Engineer: One isoleucine in a strand of the target offers both its backbone and its side chain to our nanobody. The target is a Gins51 C-terminal domain-containing protein from unclassified Candidatus Bathyarchaeota, possibly a single domain: MYDQLYEAWRRELENTELQMLPTEFYRTTAKYVKRLKKESRMLDRRSLRARLLEKEMRNVKRMIRGLVQTRFRKLVERGSRGKRVRFDFLTSEEKKIYKGVQPLAEAYQVFIESTLRGNTSKLDVEQKRKRIVLRFLESVPEIIGSDMKAHGPFKVEDVSSLPVENAKILVNQNLAESVEVLLTGENL

The starting nanobody is: EVQLVESGGGVVQPGGSLRLSCAASGFTLSGGFTYWYRQAAGIERELIASIFDGGPGKYADSVKGRFTISRDNSENTMYLQMNSLRAEDTGLYYCVKWDASRRRSSSGGYVWGQGTLVTVSS

Folding the sequences together gives this model.
């Protein structure tokens, strides 16, 4: 498990794009951490084994924090720009987190634009329609959204946040599906 | 055979108004992405307005407050009401729809009308 965590952490830091993780990666990593903590409590703190385990735990914690923070930054950045994210690259926890991050990222973009126009007194998120996170079932070329902005192109398994009006049409055409439906357990 | 046909263009004085119509045949405007574009001579096409099912009209800053997009799904027709027209509004106005069944074509799913000319001059 240490080597798997190290490779995932290193690969994520070395690449600008979000890297693939197995769906159960964080669950498996949490079990590993729990095992290390249990083993540490059973050892004499003065022993060589206890000191090596303490060093391992420090490295594991650093790698977990770095990995999670780096992936979160990548998800927020790509989501706020309407860029694609591969749904099959996300863990089960990250799929839930991604849905929660999109409204915040969009609110900050609205705030930036208002500030650039010299007006911060009325941040009206009501003008920003709800967005729906979609998983794409078919390739879709670049489309102009109801927000007057370009979105895509998209490939099969891409995940992106789109305005509700676009999302409903794409779902009705069987080109995409809502990630919320997937996260309610219909995925299994 | 799918088709979009624009009408209502013409010559108008600055400050005047025109209403453009776009009639669709061979497919419905409902359930799709629909737009108005315009093109002045020597300039790339400009997206000026859009309207989708369940949403209000959206506008480019250049026309906001002066132009109103609407759609009558029972008549399968889209409209652009243009008020307070300016010389810089002169150009060819296109009705456009994105059609999922054509997404793999060279147009990427976009169906364009032929355009209707609007000239704003004194």
């Amino acid at each position: 498990m240490y080597d798997q965590l190290y490779e995932a952490w290193r690969r994520e830091l070395e690449n600008t794009e979000l890297q693939m993780l197995p769906t159960e990666f964080y669950r498996t990593t949490a079990k590993y951490v729990k095992r290390l903590k249990k083993e540490s409590r059973m050892l004499d703190r003065r022993s060589l084994r206890a000191r090596l385990l303490e060093k391992e735990m420090r490295n594991v914690k650093r790698m977990i924090r770095g990995l999670v923070q780096t992936r979160f930054r990548k998800l927020v950045e790509r989501g706020s720009r309407g860029k694609r994210v591969r749904f099959d690259f996300l863990t089960s926890e990250e799929k839930k987190i991604y849905k929660g991050v999109q409204p915040l990222a969009e609110a900050y973009q609205v705030f930036i634009e208002s500030t650039l126009r010299g007006n911060t007194s009325k941040l009206d998120v009501e003008q920003k329609r709800k967005r729906i996170v979609l998983r794409f079932l078919e390739s879709v070329p670049e489309i102009i959204g109801s927000d007057m902005k370009a979105h895509g192109p998209f490939k099969v398994e891409d995940v992106s946040s789109l305005p509700v009006e676009n999302a409903k049409i794409l779902v009705n055409q069987n080109l995409a599906e809502s990630v919320e439906v997937l996260l309610t357990g219909e995925n299994l | 055979e799918v088709q979009l046909v624009e009408s209502g263009g013409g010559v108008v004085q600055p400050g005047g108004s025109l209403r453009l119509s776009c009639a669709a045949s061979g497919f419905t405007l409902s359930g799709g992405f629909t737009y108005w574009y315009r093109q002045a001579a020597g300039i790339e096409r400009e997206l000026i307005a859009s309207i989708f099912d369940g949403g209000p009209g959206k506008y480019a800053d250049s026309v906001k407050g002066r132009f109103t997009i609407s759609r009558d799904n029972s008549e399968n027709t889209m409209y652009l009401q243009m008020n307070s027209l300016r010389a810089e509004d002169t150009g060819l106005y296109y009705c456009v729809k994105w059609d999922a069944s054509r997404r793999r074509s060279s147009s990427g799913g976009y169906v364009w009308g032929q355009g209707t000319l609007v000239t704003v001059s004194s």

Analyst: That is target Ile144, numbering each chain sequentially rather than by an antibody scheme. Its backbone hydrogen-bonds to binder Tyr35 and Tyr110. All structures and binding outcomes here are computed predictions, not measurements.

Engineer: What does tyrosine in place of Phe52 do in the binder's CDR2?

Analyst: It is predicted to be harmful. Phe52 rests against target Gly145, Ser146, Glu165 and Asn166, while the variant cannot be placed reliably. Burying an added hydroxyl may be costly. The parent sequence, meaning the best design so far, stays.

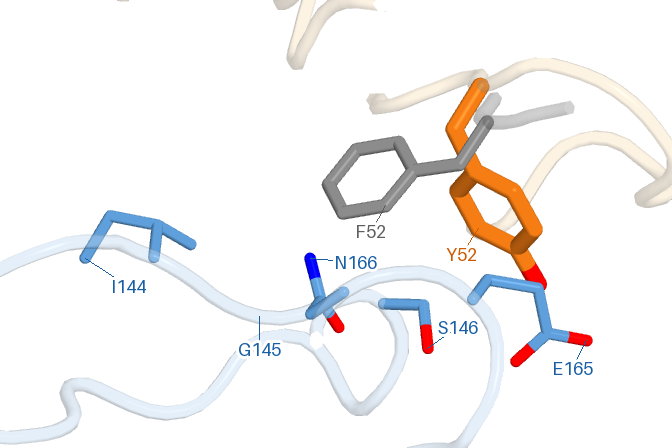
Tyrosine in place of Phe52 near target Ser146, Glu165 and Asn166, with the old side chain gray, the new orange and target residues blue. Here and below, any dashes link polar atoms that lie close in one sampled model; only those that persist from model to model count as bonds in the text.

Engineer: And arginine in place of Phe52?

Analyst: That is a far poorer predicted binder, again without a dependable pose. Although target Glu165 is nearby, a flexible, charged side chain seems a poor substitute for nonpolar packing.

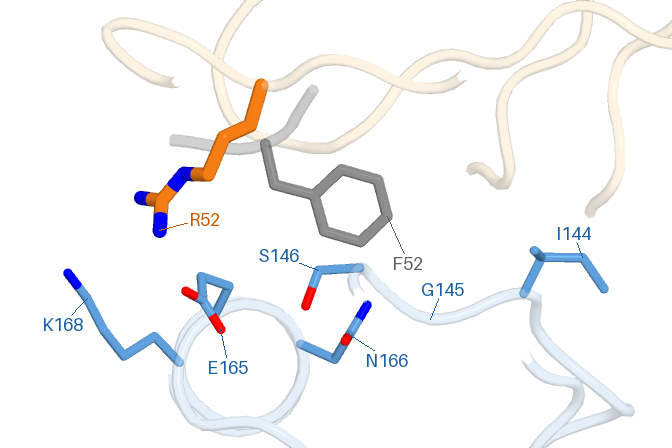
Arginine in place of Phe52, near target Ser146, Glu165 and Lys168.

Engineer: In CDR1, what about tryptophan in place of Tyr35?

Analyst: It comes out behind in the prediction. Tryptophan still lies against target Ile144 but loses tyrosine's hydrogen bond to that backbone, and binder Tyr110 loses its bond there too. Packing gained elsewhere, including framework Leu47 against Ile144, apparently cannot compensate.

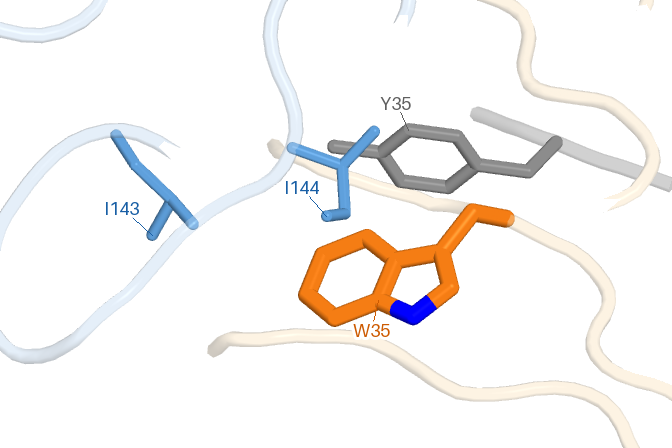
Tryptophan in place of Tyr35, beside target Ile143 and Ile144.

Engineer: How does methionine in place of Tyr35 fare?

Analyst: It is predicted to weaken binding. No trustworthy pose emerges, but methionine lacks both the ring and the hydroxyl, so it probably cannot reproduce tyrosine's hold on target Ile144.

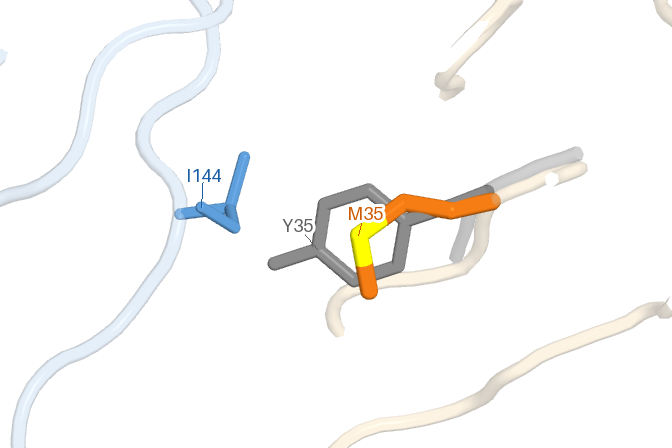
Methionine in place of Tyr35, beside target Ile144.

Engineer: Suppose a step combines valine in place of Gly31 with tyrosine in place of Phe52.

Analyst: The pair comes out far behind in the prediction. Gly31, in CDR1, only grazes target Ile169 and Gln173, and the variant's placement is uncertain. The tyrosine alone costs less, suggesting that valine adds harm, perhaps by restricting the loop.

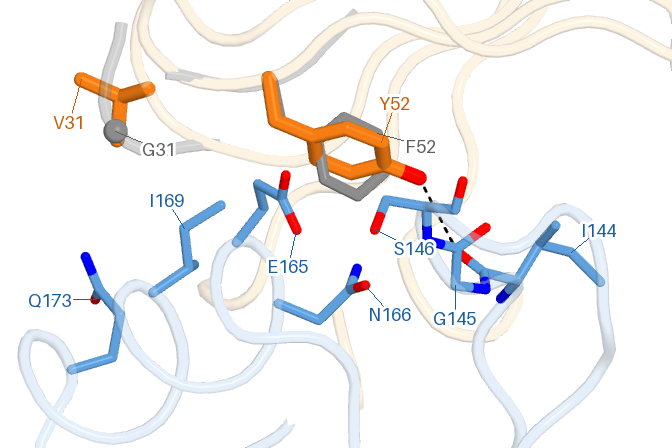
Valine in place of Gly31 and tyrosine in place of Phe52, with target Glu165, Asn166, Ile169 and Gln173.

Engineer: What about valine in place of Tyr35?

Analyst: It is predicted to be very harmful, and yields no reliable arrangement. Short, branched valine probably cannot reach target Ile144, and its side chain cannot hydrogen-bond. The starting design remains the parent sequence.

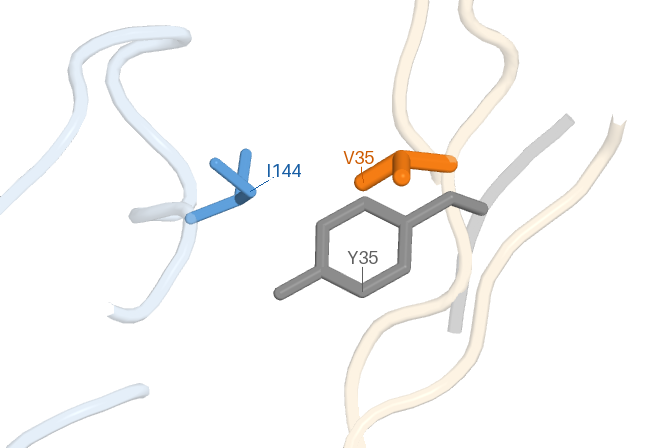
Valine in place of Tyr35, with target Ile144.

Engineer: Next, isoleucine in place of Phe52, with alanine in place of Ser101?

Analyst: This is a better predicted binder, and both mutations enter the parent sequence. Ile52 keeps the packing on target Ser146 and Glu165, though not on Gly145 and Asn166. Binder Tyr110 gains a hydrogen bond to the backbone of target Glu142. Position 101, in CDR3, has no consistent contact before or after. A smaller nonpolar residue at 52 may help the binder settle, but neither mutation can take the credit alone.

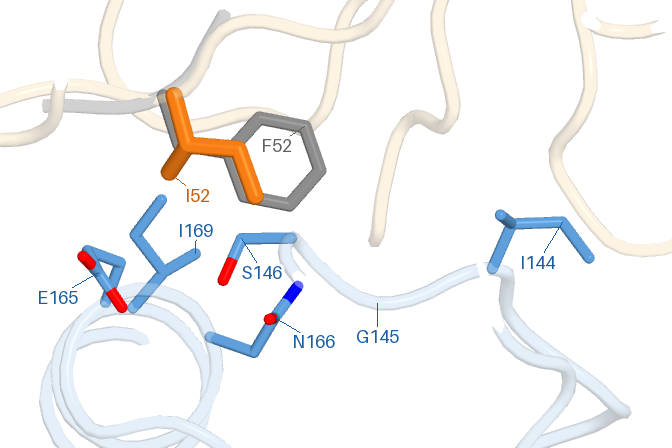
Isoleucine in place of Phe52, near target Ser146, Glu165 and Asn166.

Engineer: What follows from arginine in place of Phe33 and isoleucine in place of Asp53?

Analyst: Together they are predicted to weaken binding greatly, leaving no credible pose. Phe33, in CDR1, sits among target Ile143, Asn166, Ile169 and Leu170, while Asp53, in CDR2, makes no lasting contact. Putting a charge into that largely hydrophobic patch is a plausible cause, though the effects cannot be separated.

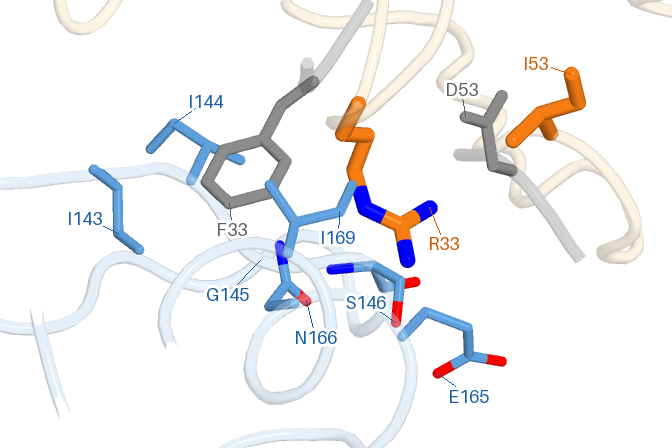
Arginine in place of Phe33 and isoleucine in place of Asp53, laid onto the earlier design's pose near target Ile143, Asn166 and Ile169.

Engineer: And asparagine in place of Gly31?

Analyst: It is predicted to be harmless, with no real gain. Glycine's faint contact with target Ile169 and Gln173 gives way to a hydrogen bond with Asn172, which may merely replace one with water. Gly31 stays.

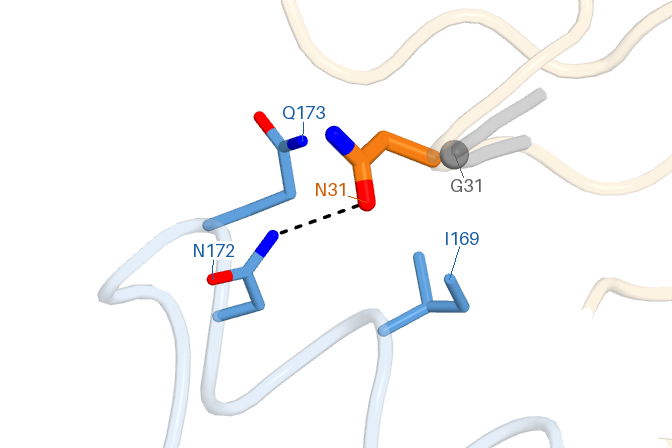
Asparagine in place of Gly31, near target Ile169, Asn172 and Gln173.

Engineer: How about valine in place of Tyr59 plus tryptophan in place of Tyr110?

Analyst: They come out about level in the prediction and are not kept. Either residue at CDR2 position 59 just brushes target Met148. In CDR3, Trp110 loses tyrosine's hydrogen bonds to the backbone of target Glu142 and Ile144, and only skims Pro141 through Ile143. Packing shifts elsewhere, but the contacts do not explain why the loss is tolerated.

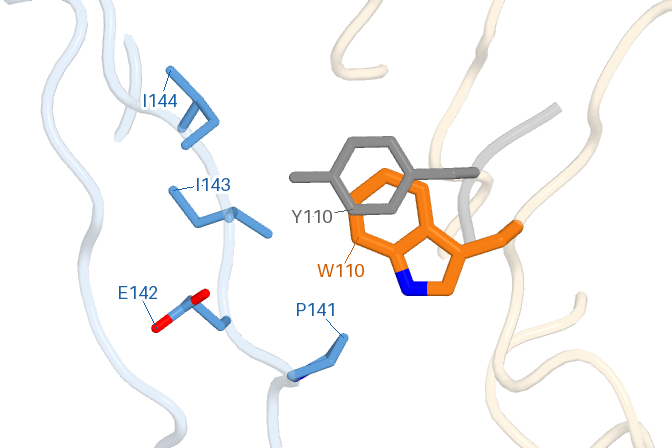
Tryptophan in place of Tyr110, beside target Pro141 through Ile144.

Engineer: What does glutamate in place of Ile52 do?

Analyst: It makes a poorer predicted binder. Glu52 still meets target Ser146 but trades Glu165 for Ile169, and binder Tyr110 loses its bond to target Glu142. Repulsion between Glu52 and Glu165 may be responsible.

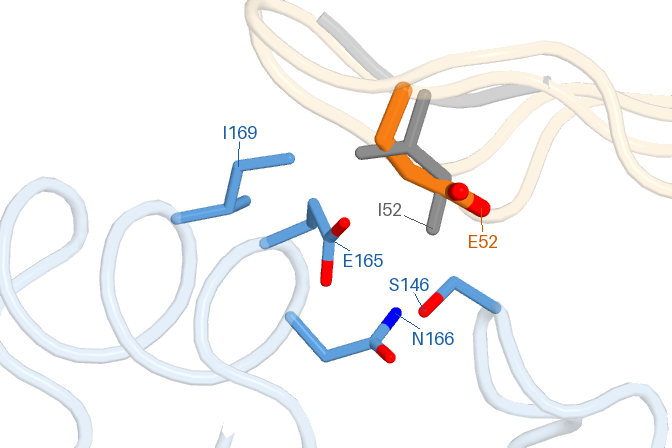
Glutamate in place of Ile52, near target Ser146, Glu165 and Ile169.

Engineer: And methionine in place of Phe33?

Analyst: That is predicted to strengthen binding and joins the parent sequence. Met33 touches the same target residues: Ile143, Asn166, Ile169 and Leu170. The contacts alone do not explain the gain, though a flexible hydrophobic chain may fit more closely than a rigid ring.

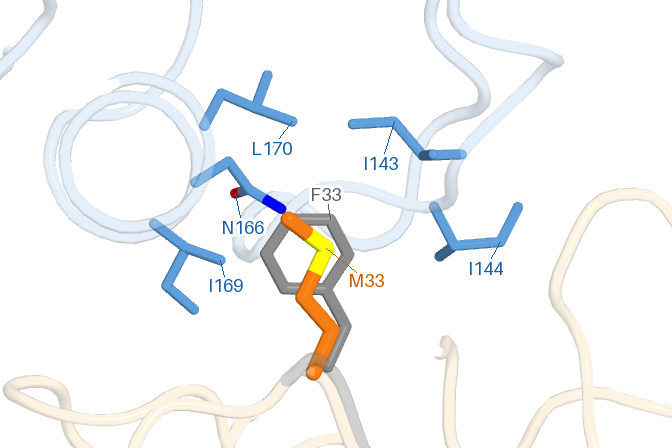
Methionine in place of Phe33, among target Ile143, Asn166, Ile169 and Leu170.

Engineer: What about isoleucine in place of Ser50 together with valine in place of Trp98?

Analyst: This step is predicted to be harmful. In CDR2, Ile50 presses against target Ile144, Ser146 and Met148, where serine made only glancing contact. In CDR3, however, Trp98 covers target Val140, Pro141, Ile143, Leu170 and Leu175, whereas valine scarcely reaches Ile143. Binder Tyr110 also loses its bond to Ile144. The lost hydrophobic cover probably outweighs the gains, although neither mutation is isolated.

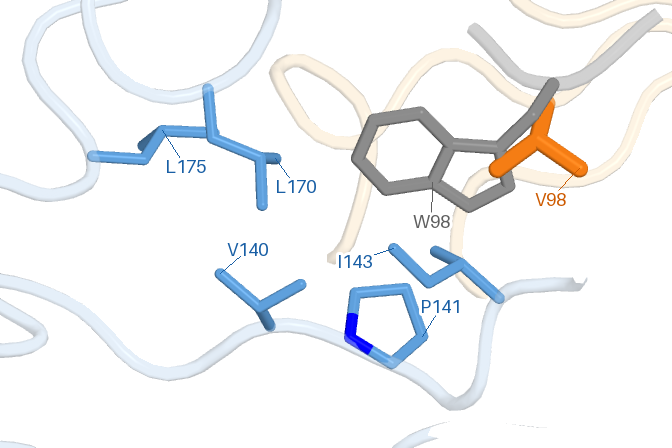
Valine in place of Trp98, with target Val140, Pro141, Ile143, Leu170 and Leu175.

Engineer: How does asparagine in place of Gly31 fare in the current parent sequence?

Analyst: Predicted binding is essentially unchanged, so glycine stays. Both residues lightly touch target Ile169, and this time no bond to Asn172 appears.

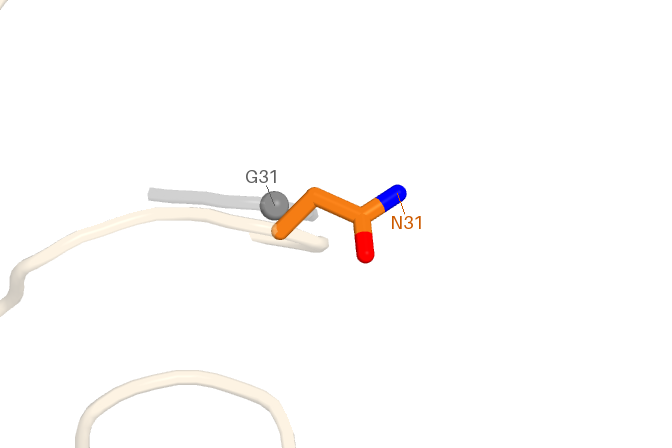
Asparagine in place of Gly31, with no target residue close enough to draw.

Engineer: And glycine in place of Asp53?

Analyst: It comes out ahead in the prediction and is kept. Asp53 now grazes target Glu165 and Ile169, while glycine grazes only Ile169, and neighbouring binder Ile52 gains packing against target Asn166. Removing a negative charge near Glu165, or freeing the loop, may let CDR2 sit closer.

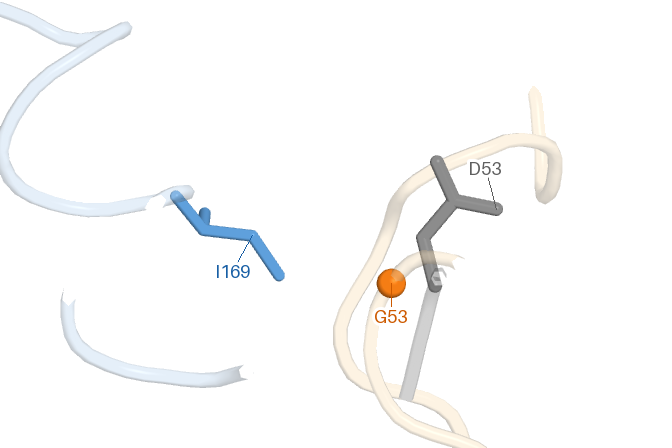
Glycine in place of Asp53, near target Ile169.

Engineer: Where does that leave the design?

Analyst: The overall best carries Met33, Ile52, Gly53 and Ala101. It is a far better predicted binder than the start, with a confidently modelled interface: EVQLVESGGGVVQPGGSLRLSCAASGFTLSGGMTYWYRQAAGIERELIASIIGGGPGKYADSVKGRFTISRDNSENTMYLQMNSLRAEDTGLYYCVKWDAARRRSSSGGYVWGQGTLVTVSS

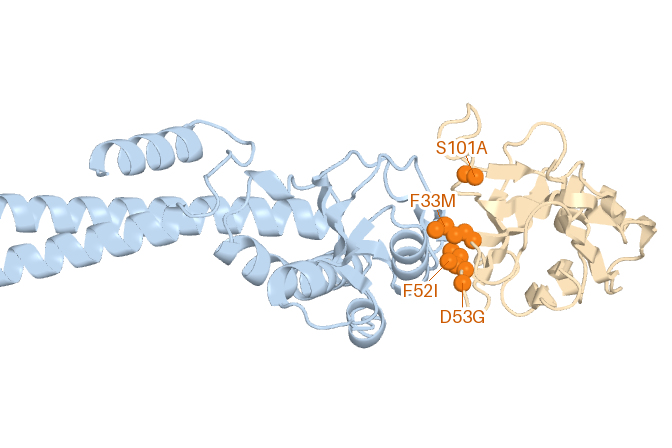
The final complex, with the target pale blue, the binder pale orange and side chains that differ from the start as orange spheres.

Engineer: So what does this target want from a binder?

Analyst: The predictions favor hydrophobic cover over target Ile143 and Leu170, from methionine at binder position 33 and probably a large ring at 98. They favor tyrosine at 35, bonded to the backbone of target Ile144, over tryptophan, methionine or valine. Near target Glu165, they prefer a nonpolar residue at 52 and glycine over aspartate at 53.

Around that core, binder Arg103 and Arg104 form salt bridges with target Glu138, and binder Leu47 and Lys58 lie against target Met148, though no step tests them. Binder positions 59 and 110 tolerate a paired change, and 31 accepts asparagine. The predictions argue against tyrosine or either charge at 52 and, less certainly, against valine at 31, arginine at 33 and shrinking Trp98.